Substitutions in an antibody Fv against a FeoA-like protein

The target is the ferrous iron transporter FeoA-like domain-containing protein from Anaerotignum, or possibly one domain of it.

Target sequence: MEGSMLLSEVPLGQSCQVVESHLLRLLDLGFCEESQVVPLYTCPWGGTRLYHVKQTRIALRDSDAAQIQVKAVE

Starting Fv, numbered sequentially along each chain: VH: EVQLVESGGGLMRPGGSLKLSCAASGFNLSDYWMSWVRQTPEKRLEWVAYINPAVNVKYYADTEKGRFTISRDNAKNTLYLQLSSLKIEDTAMYYCVRNPQTPGDISYWGQGTSVTVSS VL: DIKMTQSPSSMYASLGERVTFTCKASQDISKYLSWFQQRPGKSPKTLIYRTSNLADGVPSRFSGSGSGQDYSLTISSLEYEDMGVYFCLQGDDILVTFGGGTKLELK

All structures and binding outcomes here are computational predictions, not measurements.

Problem: How should the VL I94L variant rank against the parent sequence in predicted binding?

Solution: Level with it, so the parent stays. In CDR-L3, I94 packs against target C43, T48 and A59. Leucine keeps the C43 packing and a backbone hydrogen bond to T48, while VH P53 picks up target Y41. The exact fit of isoleucine seems dispensable.

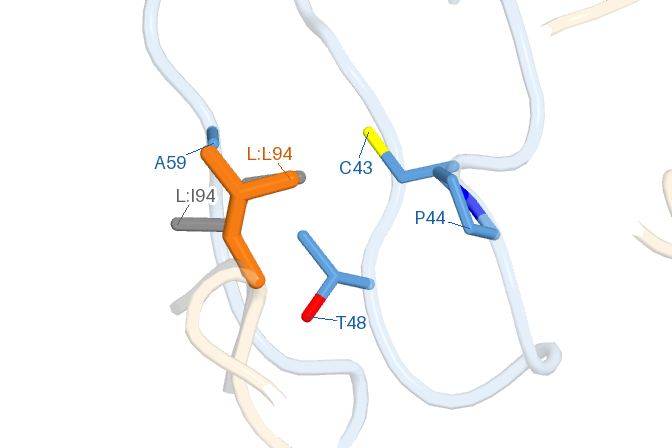
VL I94L beside target C43, P44, T48 and A59, with the old side chain gray, the new one orange and target residues blue. The close-ups each come from a single predicted structure, whose polar contacts are dashed; the text follows the consensus of the predictions, so the two can differ.

Problem: Is VH N52D worth making?

Solution: Not for binding, as no change is expected. Both asparagine and aspartate at this CDR-H2 position only graze target Y41, so the added charge has no evident partner. The substitution is dropped.

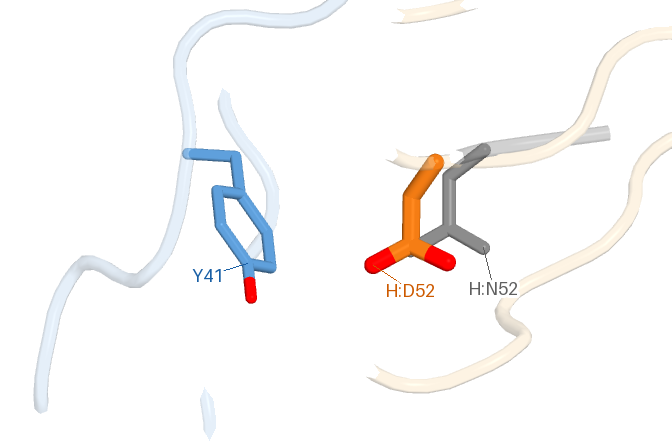
VH N52D near target Y41.

Problem: With VH P100Y and VL Y32D, would the modelled complex be more or less stable?

Solution: Far less stable, and the pair is discarded. In the parent, P100 in CDR-H3 rests on target W45, while Y32 in CDR-L1 covers target G46 and G47 and hydrogen-bonds to D62. The variant cannot be placed reliably, so its contacts are unknown. Crowding by the new tyrosine or repulsion between aspartate and target D62 could contribute.

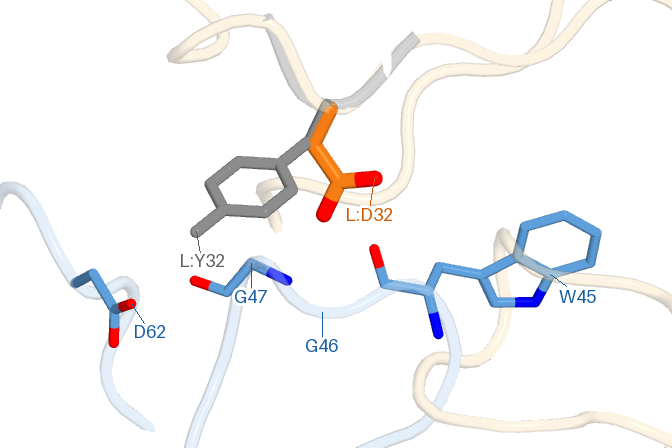
VL Y32D laid onto the parent's pose, with target W45, G46, G47 and D62.

Problem: If VL S34L is introduced, does predicted binding go down?

Solution: No, it holds steady, and the parent is kept. Serine in CDR-L1 hardly reaches target W45. Leucine packs against it, but VH P100 loses its own contact with that ring, so the gain and loss may cancel.

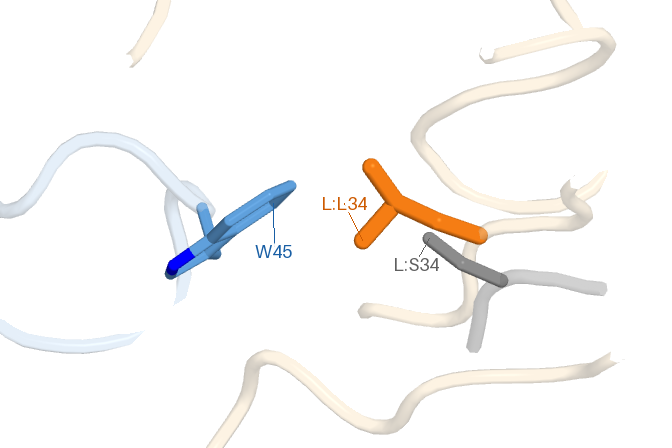
VL S34L next to target W45.

Problem: How do VH N56R and VL Q27N rate together?

Solution: Most likely neutral for predicted binding, so neither is kept. N56 in CDR-H2 makes a backbone hydrogen bond with target R57, and Q27 in CDR-L1 brushes target R61. Neither replacement holds a lasting contact, which suggests the original interactions add little.

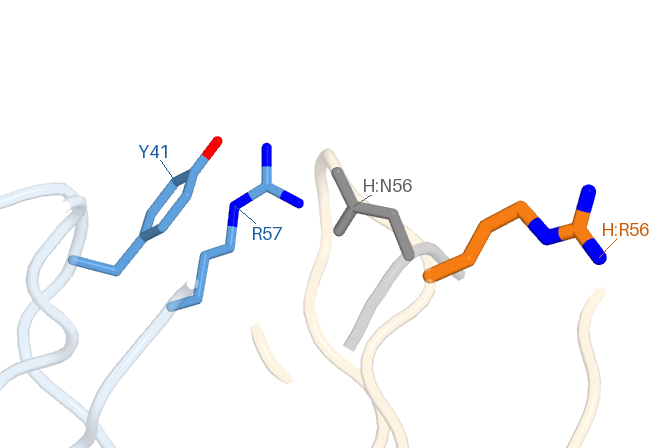
VH N56R with target Y41 and R57.

Problem: Where should a variant with VH Y50N and VL Y32L rank against the parent sequence?

Solution: Below it in predicted binding, and it is set aside. Y50 in CDR-H2 packs against target P44, and VL Y32 lies over the target's G46 and G47. Flat rings suit proline and exposed glycine backbone, so removing both plausibly costs packing. The variant's pose is too uncertain to confirm this.

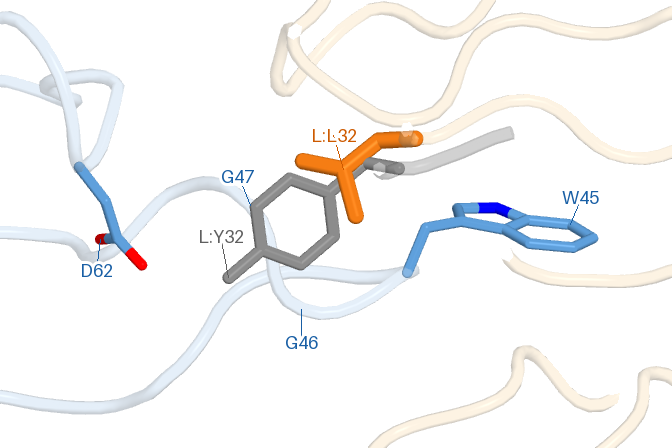
VL Y32L with target W45, G46, G47 and D62.

Problem: Are VL G91V and VL D92Q worth adopting?

Solution: Probably not, since binding is predicted to fall. In the parent's CDR-L3, G91 hydrogen-bonds backbone to backbone with target G47, while D92 makes a backbone hydrogen bond with target T48 and a salt bridge with R61. Valine may obstruct this close approach, and glutamine removes the charge, but no reliable pose emerges to test either idea. The parent stays.

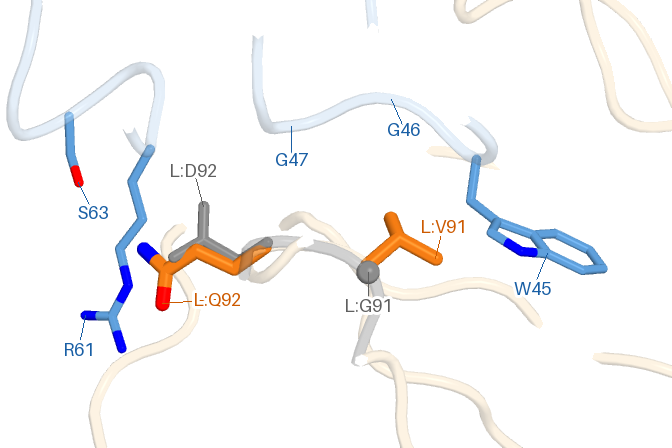
VL G91V and D92Q with target W45, G46, G47, R61 and S63.

Problem: Would VH N56D make the modelled complex more or less stable?

Solution: More stable, and this variant becomes the parent sequence. Asparagine makes a backbone hydrogen bond with target R57, whereas aspartate forms a salt bridge with it. Charge pairing is the likely reason, since arginine here gave neither a lasting contact nor a gain.

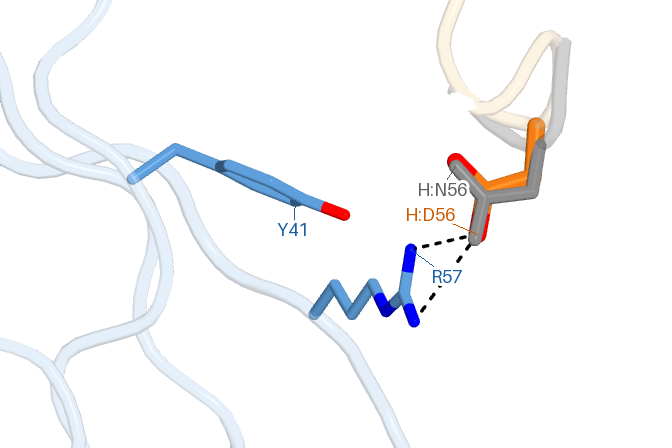
VH N56D with target Y41 and R57.

Problem: Does predicted binding go down with VH P100S and VL Y32D?

Solution: Yes, it drops, so neither is carried forward. Serine gives up proline's packing on target W45. Aspartate still touches target G47 but loses G46 and the hydrogen bond to D62. VH Y50 and I106 now meet target W45, while VH S107 and VL F36 leave it, and VL G91 loses its bond to target G47. The grip on this target loop seems to shift unfavorably.

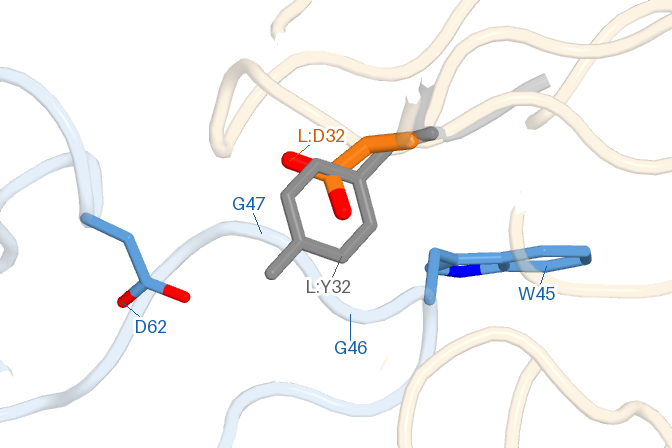
VL Y32D with target W45, G46, G47 and D62.

Problem: How do VL D92S and VL I94S rate as a pair?

Solution: Most likely neutral for predicted binding, leaving the parent unchanged. Position 92 loses its salt bridge to target R61 and position 94 its packing on target C43, yet both keep their backbone hydrogen bonds to target T48. VH D56 and V57 also gain contact with target Y41, and VL I2 with target R61. The preserved backbone bonds may matter more than these two side chains.

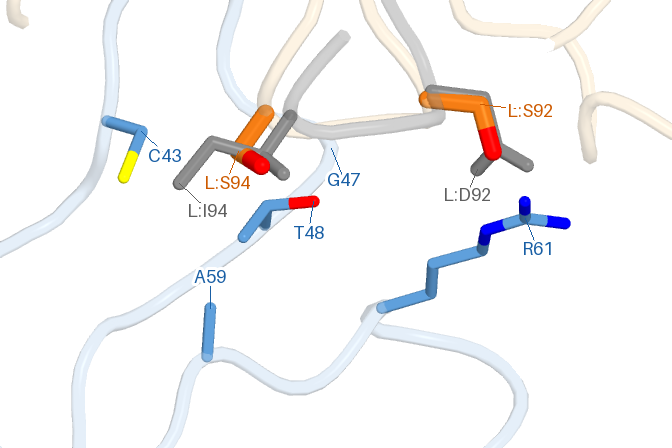
VL D92S and I94S with target C43, G47, T48, A59 and R61.

Problem: How should a variant with VH Q101T and VL I94F rank against the parent sequence?

Solution: Below it in predicted binding, and it is dropped. Position 101 in CDR-H3 only skims target T42, before and after. Phenylalanine keeps isoleucine's contacts with target C43 and T48 and adds P44, but the salt bridge between VH D56 and target R57 disappears. The larger ring may shift the fit, though it is not tested alone.

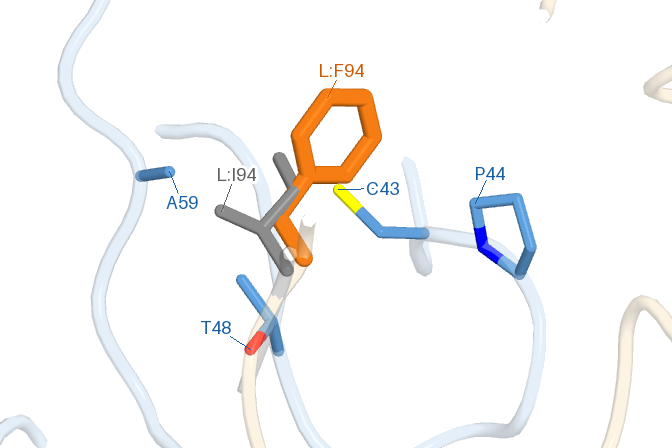
VL I94F with target C43, P44, T48 and A59.

Problem: Is it worth combining VH P100G and VH S107F?

Solution: Probably not, as weaker binding is predicted, and the parent stands. Both original CDR-H3 residues pack against target W45. Phenylalanine still does, but glycine lets go and probably makes the loop more flexible. New contacts from VH Y59 to target L50 and VH P103 to target T42 evidently do not compensate.

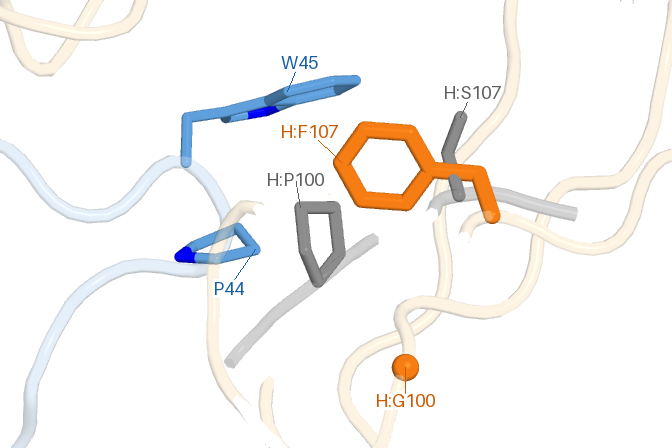
VH P100G and S107F with target P44 and W45.

Problem: With VH N99D and VH T102P, would the modelled complex be more or less stable?

Solution: More stable, so both join the parent sequence. Position 99 packs against target P44 before and after, and neither residue at 102 holds a contact. Elsewhere, VH D56 gains packing and a hydrogen bond with target Y41 and a backbone hydrogen bond with R57, while VH W33 leaves target C43. Proline may stiffen CDR-H3 in a useful shape, but the credit cannot be divided.

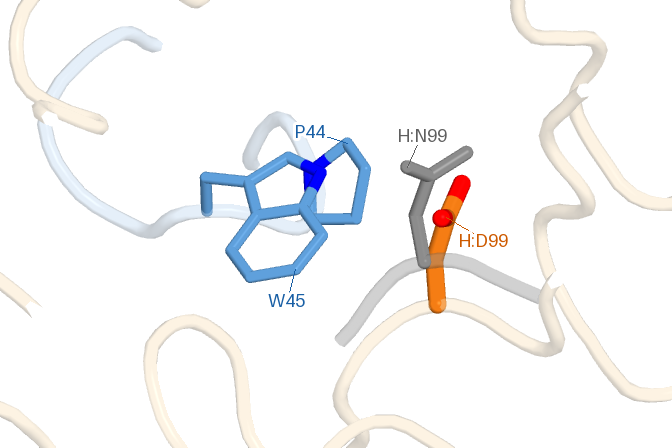
VH N99D with target P44 and W45.

Problem: If VH N52V and VH G104S go in, does predicted binding go down?

Solution: Yes, it drops sharply, and both are discarded. Position 52 merely trades a glancing contact with target Y41 for one with L50. G104 in CDR-H3 hydrogen-bonds backbone to backbone with target P44, and serine loses that bond. VH D56 also loses its hold on target Y41 and its backbone bond to R57. The loop may need glycine's conformational freedom, although valine could share the blame.

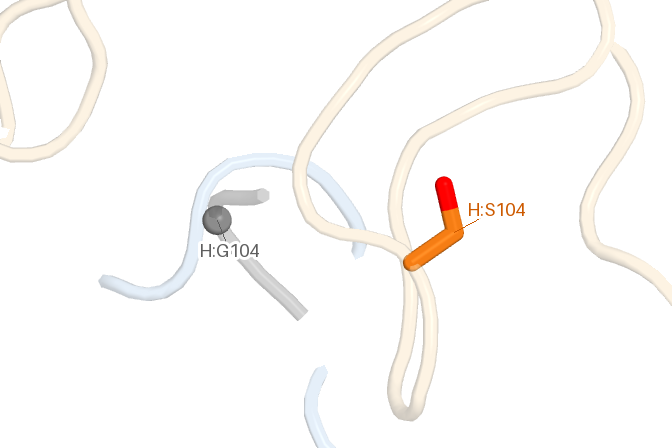
VH G104S, with the parent laid onto the variant's pose and no target residue close enough to draw.

Problem: How do VH G104W and VL D93Y rate together?

Solution: Most likely harmful to predicted binding, so the parent stays. Tyrosine in CDR-L3 packs against target R61, which aspartate only grazed. However, tryptophan loses glycine's backbone bond to target P44, and nearby VH P100 and P103 come away from target P44 and T42, respectively. A small and a large replacement both break that bond, which again points to a need for glycine.

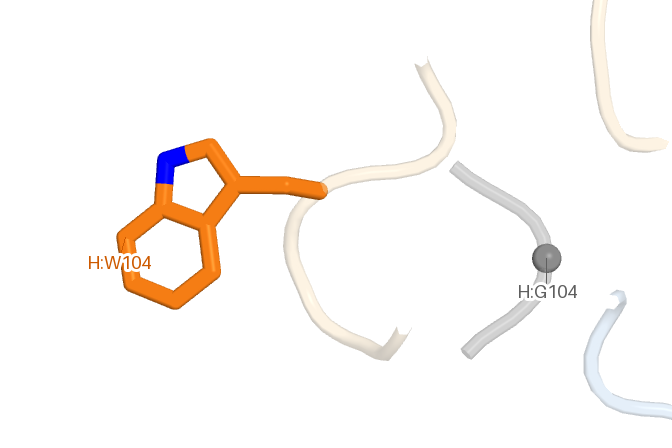
VH G104W, with the parent laid onto the variant's pose and no target residue within drawing range.

Problem: Where should a variant with VH L29F and VL I94V rank against the parent sequence?

Solution: Above it in predicted binding, making it the new parent. Neither residue at 29 in CDR-H1 holds a target contact. Valine keeps isoleucine's packing on target T48 and A59, gives up C43, and restores the backbone hydrogen bond to T48 that the parent had lost. VH Y50 and D99 also gain packing on target W45. Valine may seat CDR-L3 better, or phenylalanine may act indirectly from within VH.

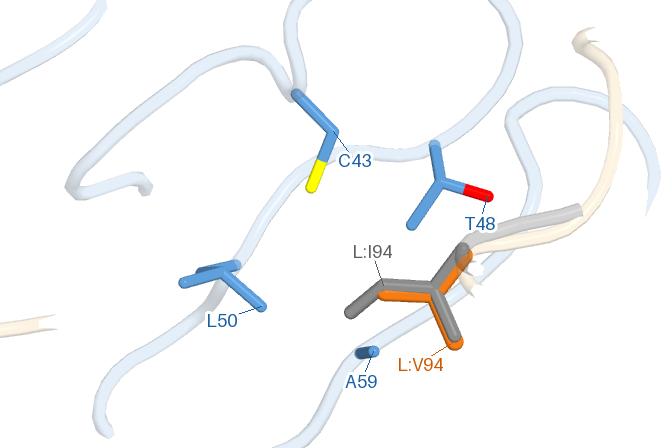
VL I94V with target C43, T48, L50 and A59.

Problem: Is VH Y59I worth making?

Solution: Not for binding, where no change is expected, and tyrosine stays. Y59 in CDR-H2 packs against target L50 and isoleucine does not, so that contact appears to contribute little.

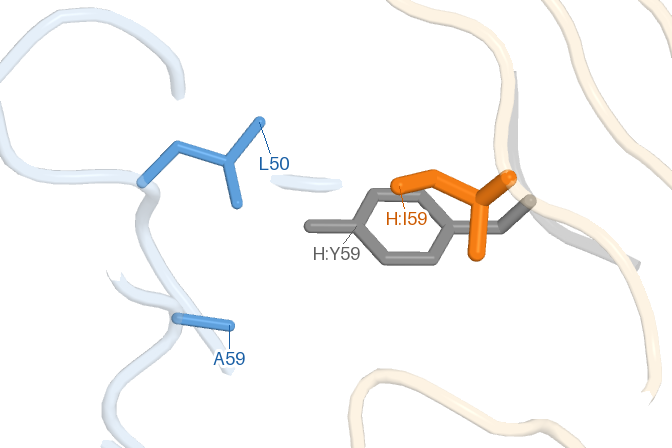
VH Y59I with target L50 and A59.

The best design overall carries VH L29F, N56D, N99D and T102P together with VL I94V. It is predicted to bind far better than the starting Fv, and its interface is modelled with confidence.

Final sequence: VH: EVQLVESGGGLMRPGGSLKLSCAASGFNFSDYWMSWVRQTPEKRLEWVAYINPAVDVKYYADTEKGRFTISRDNAKNTLYLQLSSLKIEDTAMYYCVRDPQPPGDISYWGQGTSVTVSS VL: DIKMTQSPSSMYASLGERVTFTCKASQDISKYLSWFQQRPGKSPKTLIYRTSNLADGVPSRFSGSGSGQDYSLTISSLEYEDMGVYFCLQGDDVLVTFGGGTKLELK

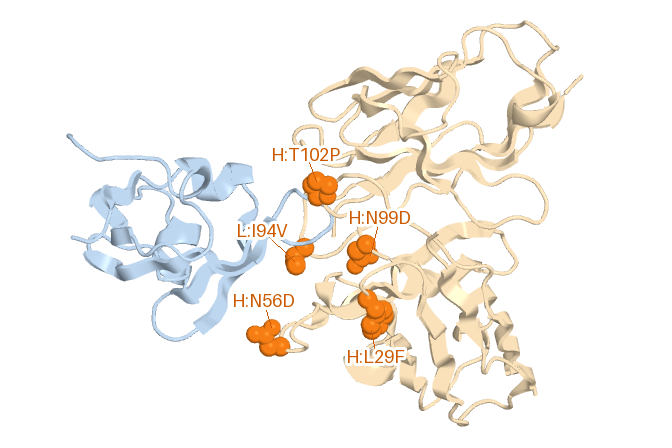
The whole final complex, with the target pale blue, the binder pale orange and side chains that differ from the start as orange spheres.

The predictions favor a binder that encloses the target's loop from P44 to G47. Rings and nonpolar surfaces suit it: VH W33, Y50 and P100 meet target P44, and VH Y50 and P100 join VL F36, L89 and V96 around target W45. VL Y32 covers the loop's glycines. Backbone hydrogen bonds secure the fit, from VH G104 to target P44, VL G91 to target G47, and VL 92 and 94 to target T48.

Beside the loop, the predictions favor aspartate at VH 56, facing target R57 and Y41. This is the only gain traced to a single substitution. The salt bridge to target R61 looks more dispensable, as does packing on target L50. VL 94 accepts small or aliphatic residues, with valine in the best design.

The predictions disfavor replacing VH P100, VH G104 or VL Y32 and, on thinner evidence, replacing VH Y50 or VL G91 or putting phenylalanine at VL 94. Each of these was changed alongside another residue, so the individual costs remain inferences.